Sequence variants of a designed minibinder against a PqqD family protein

The target is a PqqD family protein from Hyphomicrobiales, and the sequence used may be one domain of it: MLDLSTMVKKSAAQVSCVLNEEVAVLNVERALYFGLQGVGAYVWDRLEEPRSVAEICDDVLANFDVPPDVCQRDVMGFLDSLSEAGLIETVRA

The starting minibinder, 88 residues long, is: GYFVEFTADEILARIRKILEKNNVKDADKIYKRAKKTIEKLKSFENWEEVEEYIYEEEGERPPPPYANLGHLVPDENGTVKIYYPYLF

Computed backbone of the complex, before any changes:
């Protein structure tokens, strides 16, 4: 359950690296592989340090040609998916 | 979204690379678990079957298929696919 003020960062239970033009991510606790590309890979690269959902959306809006409401909806959905896959965690900042 | 087809060996090589690049402790154990999952994916027709198998083995539901993440999907030809969704 993420909202605009929620702070997130990459989980300690994942490892990742860049392979060609995509990001390959492994959840080490479940041994599950995920691939990220495009806007998803861009967002992932912003999560080394805690970021609020709002900050992530602002970064996407500044770097991609997308309406703000579409950006917020899709970025929040993506972050929810990352959270459910155990790839990010919430942080109380 | 779109699919990209991989052999099991190709995905396992990617997993090995991730583990090596991140100097992961217990990398061989994690690799063997991933290999088991990938080999089982070849026997399933869809992600729902994978979820049921894992639930029966671990007593926990695995993460669901993610419309917004690239994730492995079973393929009938002895390979696996990655589904890459479009964001936007």
């Amino acid at each position: 359950m993420l909202d605009l003020s929620t702070m997130v960062k990459k989980s300690a239970a994942q490892v990742s690296c860049v392979l060609n033009e995509e990001v390959a991510v492994l959840n080490v606790e479940r041994a599950l592989y995920f691939g990220l590309q495009g806007v998803g890979a861009y967002v992932w690269d912003r999560l080394e340090e805690p970021r609020s959902v709002a900050e992530i959306c602002d970064d996407v809006l500044a770097n991609f040609d997308v309406p703000p409401d579409v950006c917020q909806r899709d970025v929040m959905g993506f972050l929810d998916s990352l959270s459910e896959a155990g790839l990010i965690e919430t942080v109380r900042a | 979204g779109y699919f990209v087809e991989f052999t099991a060996d190709e995905i396992l090589a990617r997993i090995r690379k991730i583990l090596e690049k991140n100097n992961v402790k217990d990398a061989d154990k994690i690799y063997k678990r991933a290999k088991k999952t990938i080999e089982k994916l070849k026997s399933f027709e869809n992600w729902e079957e994978v979820e049921e198998y894992i639930y029966e083995e671990e007593g926990e539901r695995p993460p669901p298929p993610y419309a917004n993440l690239g994730h492995l999907v079973p393929d009938e030809n002895g390979t696996v696919k990655i589904y890459y969704p479009y964001l936007f």

Both the structures and the binding outcomes described here are computed from predicted interfaces; none has been measured.

The first variant carries the mutation P64V, in a binder loop. Its predicted affinity is about the same as that of the parent, here the starting design, which is therefore kept. Pro64 lies at the rim of the interface, only just reaching the target's Glu84, and Val64 makes no lasting contact at all. The binder's His71 also loses its packing against the target's Phe34. A small hydrophobic side chain has little to offer a charged glutamate, but the proline was contributing little either, which probably explains the small effect.

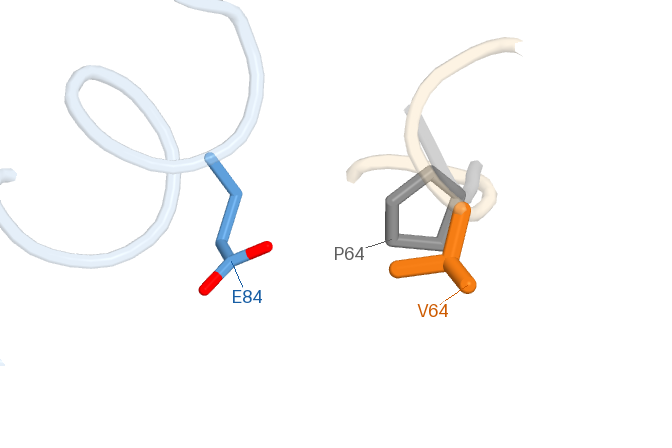
Close-up of P64V, with the old side chain in gray, the new one in orange and the target's Glu84 in blue. Throughout, dashed lines are the polar contacts of just the one model drawn; the description keeps to bonds found in a majority of the models.

The next variant combines three mutations: I30M in helix 2, and R61Y and L69I in loops. The model finds no real change in binding, and the parent stays. Ile30 packs on the target's Val28; Met30 keeps that contact and adds Ala31. Arg61 sits close to the target's Arg30 without a firm contact, and Tyr61 finds none. Leu69 packs on the target's Phe34 and Ser81, while Ile69 also touches Leu36, Phe78 and Leu82. The backbone of the neighboring Asn68 gains a hydrogen bond to Ser81. These extra contacts bring no predicted gain, and the contacts do not say why.

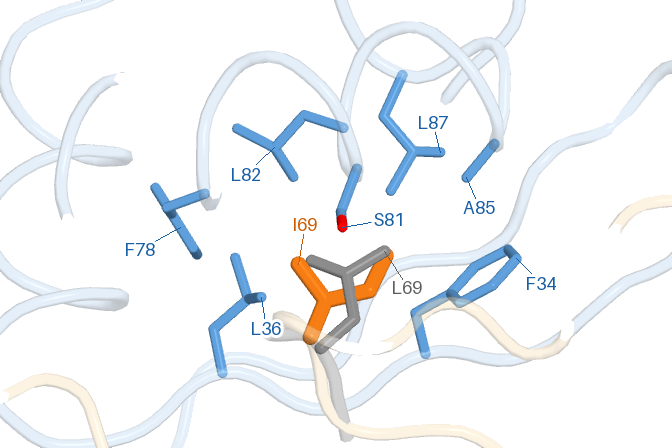
Close-up of L69I, with the target's Phe34, Leu36, Phe78, Ser81, Leu82, Ala85 and Leu87.

Another triple variant brings together I11A in helix 1, A34F in helix 2 and Y84S in strand 2. It is predicted to bind more tightly than the starting design, so all three mutations are carried forward in a new parent. Position 11 only grazes the target's Tyr33 both before and after. At position 34, alanine packs on the target's Ala31 alone, whereas the larger, aromatic phenylalanine also covers Leu26 and Leu32. At position 84, tyrosine packs on Glu22, Gly35 and Gln37 and hydrogen-bonds to Glu22; serine gives up that packing but hydrogen-bonds to Gln37 and to the backbone of Gly35. The binder also shifts on the target, and the salt bridge from its Arg14 to Glu22 is lost. The added hydrophobic cover from Phe34 is a plausible source of the gain, but the three mutations were made together and their shares cannot be separated.

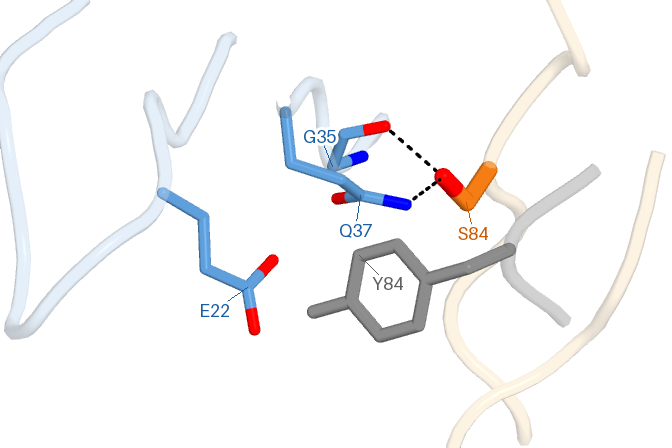
Close-up of Y84S, with the target's Glu22, Gly35 and Gln37.

I18V alters helix 1. This variant is far less likely to bind, by the model, and the parent is retained. Ile18 sits among the target's Val15, Ser16, Cys17, Leu19, Ala24, Leu26 and Tyr33. Valine, shorter by one carbon, still packs on Val15, Ser16, Cys17 and Leu26 but no longer reaches Leu19, Ala24 or Tyr33. Elsewhere, the binder's Tyr83 loses both its packing on the target's Phe34 and its backbone pairing with Gly35. The likely reason is that valine is too small to fill this hydrophobic site.

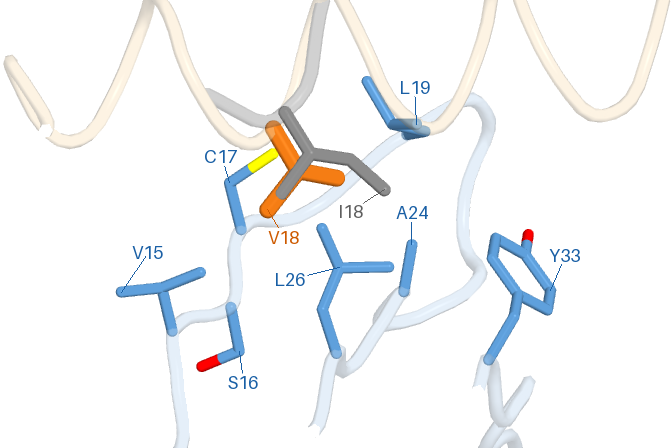
Close-up of I18V, with the target's Val15, Ser16, Cys17, Leu19, Ala24, Leu26 and Tyr33.

L72I exchanges one hydrophobic residue for another of the same size in the loop before strand 2. Predicted affinity falls steeply, and the parent is unchanged. Leu72 packs on the target's Tyr33; Ile72 makes no steady contact with the target. Arg14 regains its salt bridge with Glu22, but that does not rescue the variant. Since size and polarity are essentially the same, the difference presumably lies in the shape of the side chain, which branches closer to the backbone in isoleucine.

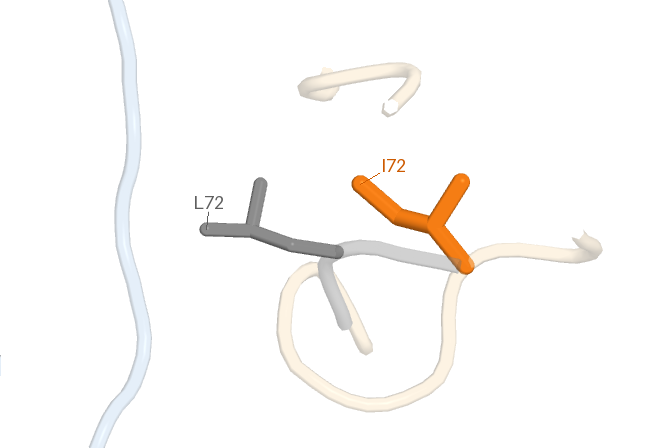
Close-up of L72I, with the old binder laid onto the new pose and no target residue close enough to be drawn.

Three mutations come together in the following variant: A11V and R14E in helix 1, and Y83I in strand 2. Binding is predicted to be severely impaired, so none of them is kept. In the parent, Ala11 hardly meets the target's Tyr33, Arg14 packs on Leu19 and Tyr33, and Tyr83 packs on the target's Phe34 while its backbone pairs with Gly35. For the variant, the model cannot place the binder reliably, so the new contacts cannot be read. R14E reverses a charge near the target's Glu22, which may be unfavorable, but the blame cannot be divided among the three.

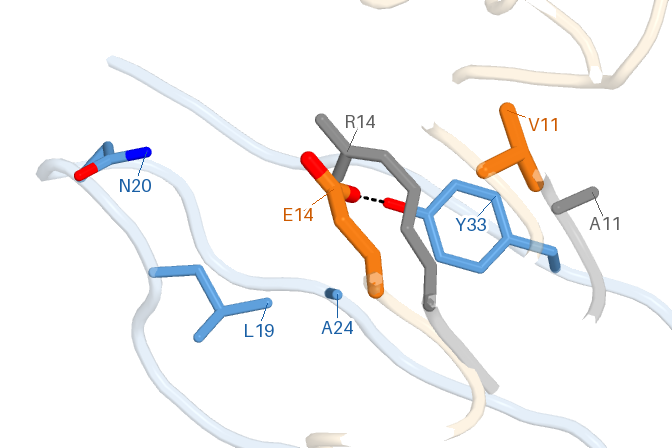
Close-up of R14E and A11V, with the target's Leu19, Asn20, Ala24 and Tyr33.

K21A shortens a side chain in helix 1. The predicted affinity hardly moves, and the parent stays. Lys21 packs on the target's Cys17 and hydrogen-bonds to the backbone of Val18. Alanine cannot make that hydrogen bond, though it still touches Cys17. Arg14 meanwhile forms a salt bridge with Glu22, which may offset the loss.

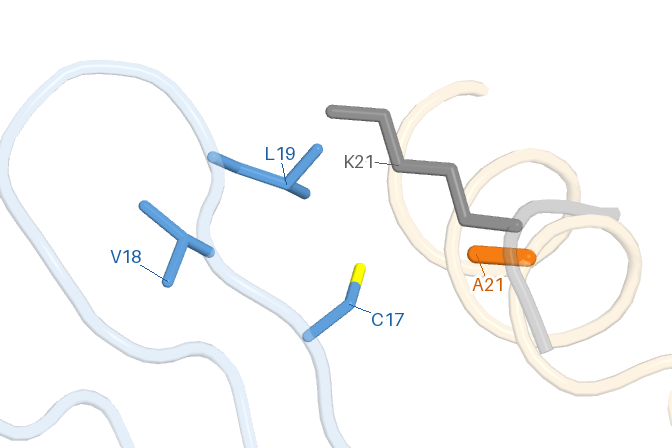
Close-up of K21A, with the target's Cys17, Val18 and Leu19.

E58L removes a negative charge from helix 3. The model scores the variant level with the parent, which is kept. Glu58 forms a salt bridge with the target's Arg30, and Leu58 has no steady contact. The binder's Glu60, however, takes up a salt bridge with the same arginine, so the charge pairing survives from a nearby position, a likely reason for the tolerance.

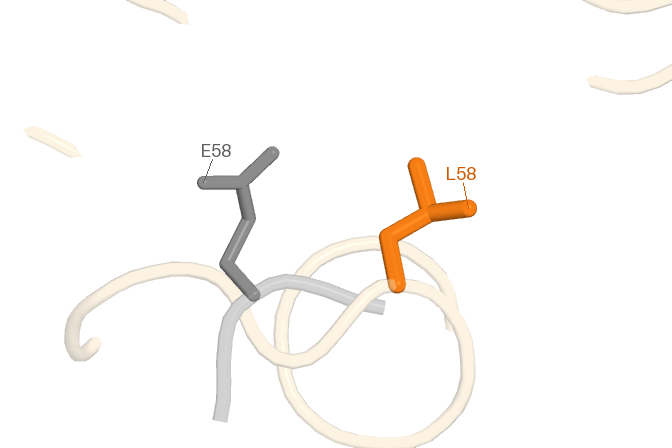
Close-up of E58L, with the old binder laid onto the new pose and no target residue close enough to be drawn.

R33P places a proline in helix 2. This variant is predicted to bind far more weakly, and the parent remains. Arg33 hydrogen-bonds to the backbone of the target's Val28; Pro33 merely brushes Ala31. Contacts are lost at a distance too, among them the salt bridge from Glu58 to Arg30 and the packing of Tyr83 on the target's Phe34. Proline fits poorly within a helix, so distortion of helix 2 may matter as much as the missing hydrogen bond.

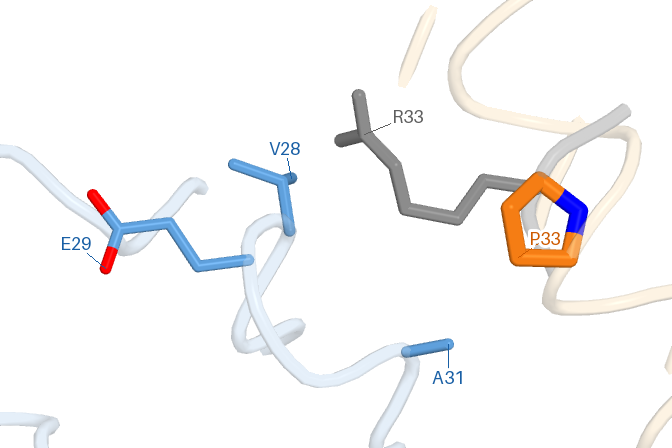
Close-up of R33P, with the target's Val28, Glu29 and Ala31.

I30A trims a hydrophobic side chain in helix 2. It makes no appreciable difference to predicted binding, and the parent is not replaced. Ile30 packs on the target's Val28, which Ala30 scarcely reaches. Arg14 regains its salt bridge with Glu22 and Arg33 packs on Glu29, while Arg14 loses Tyr33. The contact with Val28 seems to be worth little by itself.

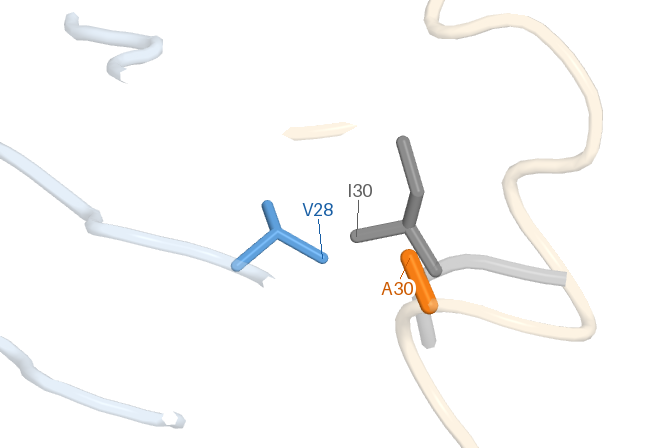
Close-up of I30A, with the target's Val28.

F34L in helix 2, E58L in helix 3 and N68A in a loop make up the next variant. The model expects much weaker binding, and the parent is retained. The binder's Phe34 packs on the target's Leu26, Ala31 and Leu32; Leu34 keeps only Leu26. Glu58 again gives up its salt bridge with Arg30, and Glu60 again supplies one. Asn68 has no steady contact before or after the change to alanine. Because E58L alone is tolerated, suspicion falls on the loss of the larger aromatic ring at position 34, though N68A or the combination could contribute.

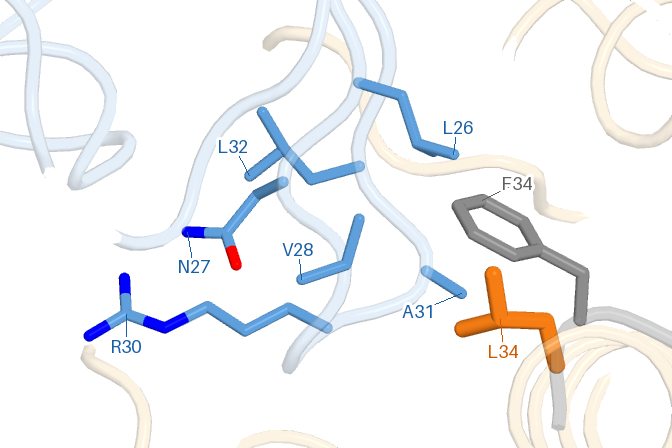
Close-up of F34L, with the target's Leu26, Asn27, Val28, Arg30, Ala31 and Leu32.

F88I changes the binder's final residue. Predicted binding is essentially unaltered, and the parent stays in place. Phe88 packs on the target's Val39, Val60, Val66 and Asp74; Ile88 holds on to Val39 and Val66. A smaller hydrophobic side chain apparently suffices here.

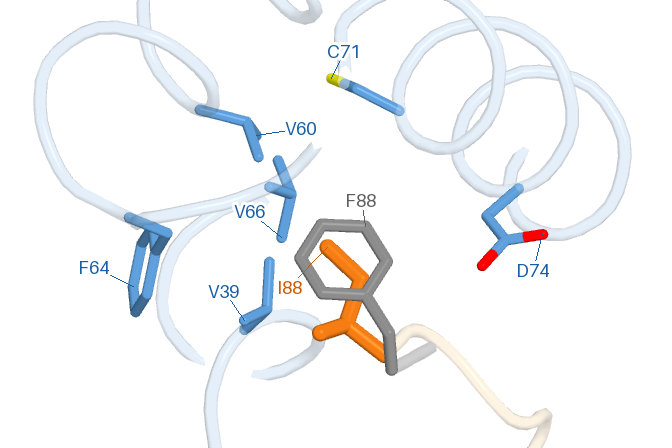
Close-up of F88I, with the target's Val39, Val60, Phe64, Val66, Cys71 and Asp74.

R33G returns to position 33 in helix 2. This time the outcome is a near tie with the parent, which is kept. Gly33 has no side chain to hydrogen-bond to the backbone of Val28 and makes no steady contact. Losing that bond is therefore tolerable in the model, which suggests that the trouble with R33P comes from proline itself.

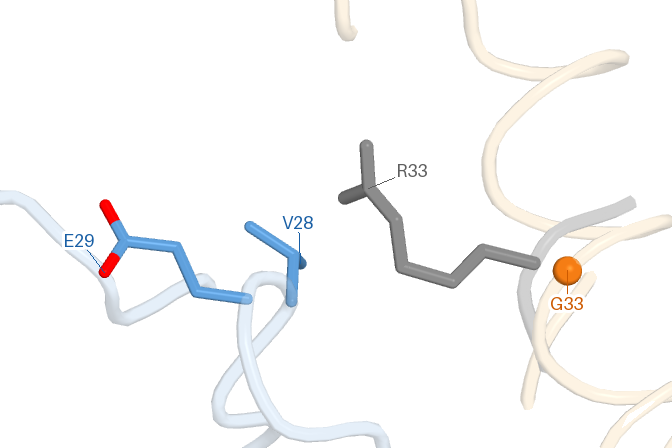
Close-up of R33G, with the target's Val28 and Glu29.

Y83D puts a negative charge in strand 2. The variant is much less likely to bind, by the model, and the parent is unchanged. Tyr83 packs on the target's Phe34, and its backbone pairs with that of Gly35. With Asp83 no reliable placement of the binder emerges, so its contacts cannot be compared. A small charged side chain is a poor substitute for an aromatic one against phenylalanine, which probably underlies the drop.

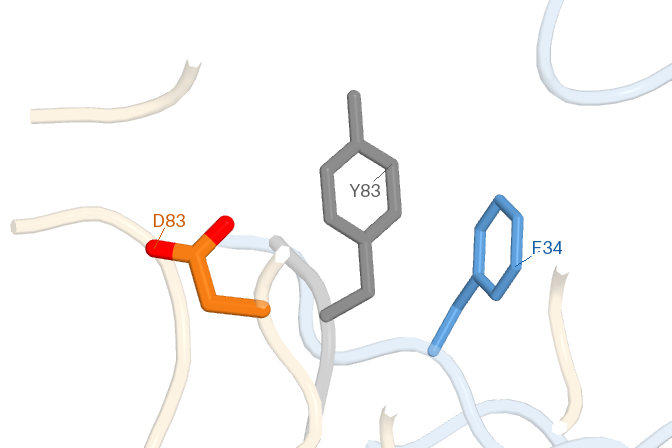
Close-up of Y83D, with the variant laid onto the earlier design's pose and the target's Phe34 shown.

The next variant joins R61A and L72Q, both in loops, with S84K in strand 2. Predicted affinity drops sharply, and all three are set aside. Arg61 has no steady contact, and neither does Ala61. Leu72 packs on the target's Tyr33, whereas the polar Gln72 does not. Ser84 hydrogen-bonds to Gln37 and the backbone of Gly35; Lys84 instead packs on both residues and forms a salt bridge with Glu22. The loss at position 72 recalls L72I and may be the main cause, but this combination does not isolate it.

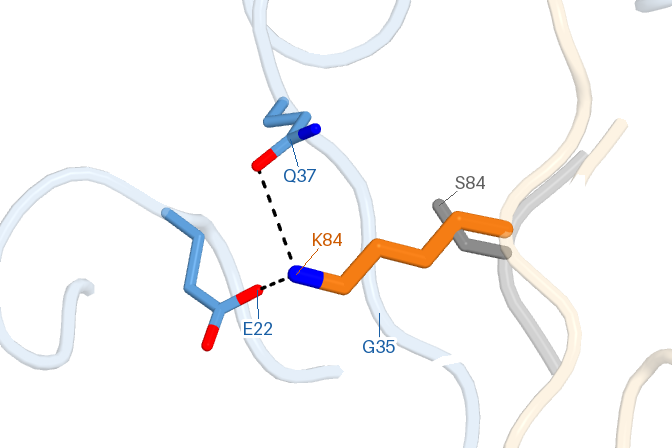
Close-up of S84K, with the target's Glu22, Gly35 and Gln37.

T37R lengthens a side chain in helix 2 and adds a positive charge. It is predicted to improve binding, and the mutation is carried forward. Thr37 packs on the target's Ala31. Arg37 keeps that contact and hydrogen-bonds to the backbone of Arg30. At the far end of the binder, Phe88 gains packing on Phe64 and Val70, and its backbone hydrogen-bonds to Asp74. The longer side chain's added hydrogen bond is a reasonable explanation, perhaps helped by the changes around Phe88.

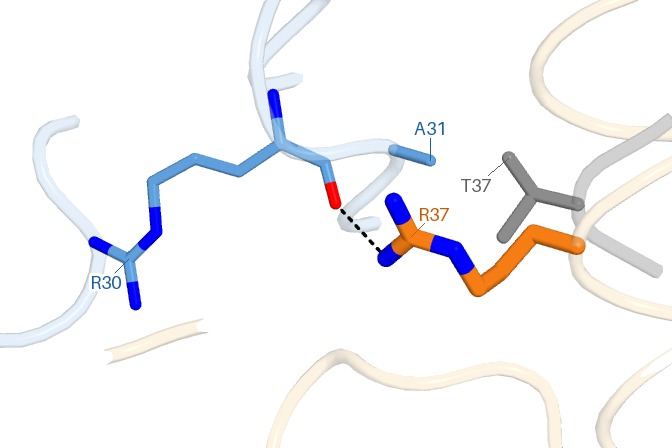
Close-up of T37R, with the target's Arg30 and Ala31.

This last variant is the best design overall, predicted to bind more tightly than the starting design, from which it differs by I11A, A34F, T37R and Y84S: GYFVEFTADEALARIRKILEKNNVKDADKIYKRFKKRIEKLKSFENWEEVEEYIYEEEGERPPPPYANLGHLVPDENGTVKIYSPYLF

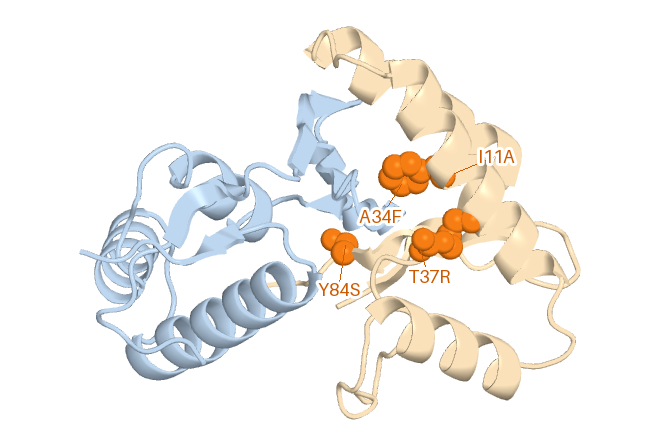
The whole final complex, with the target in pale blue, the binder in pale orange and the side chains that differ from the start as orange spheres.

Taken together, the predictions favor a binder that covers the target's hydrophobic strand surface closely. The clearest demand is at position 18, where isoleucine fills the site around Val15, Cys17, Leu26 and Tyr33 and even valine is too small. Position 72 needs leucine against Tyr33; isoleucine fails alone, and glutamine appears in a failed combination. Position 83 favors tyrosine against the target's Phe34: aspartate should be avoided, and isoleucine is doubtful, having been tried only alongside other changes. At position 34 a large aromatic side chain looks best against Leu26, Ala31 and Leu32, although every test there was a combination. Position 37 suits a long side chain able to hydrogen-bond to the backbone of Arg30, as arginine does.

Other positions are more forgiving. Position 30 accepts alanine, position 21 accepts alanine, and position 88 accepts isoleucine. Position 58 can lose its glutamate, perhaps because Glu60 can pair with Arg30 instead. Position 33 accepts glycine but not proline, which is best kept out of helix 2. Serine at position 84 belongs to an improved combination, but its own share is unknown. Reversing the charge of Arg14, near Glu22, remains a risk rather than a proven fault.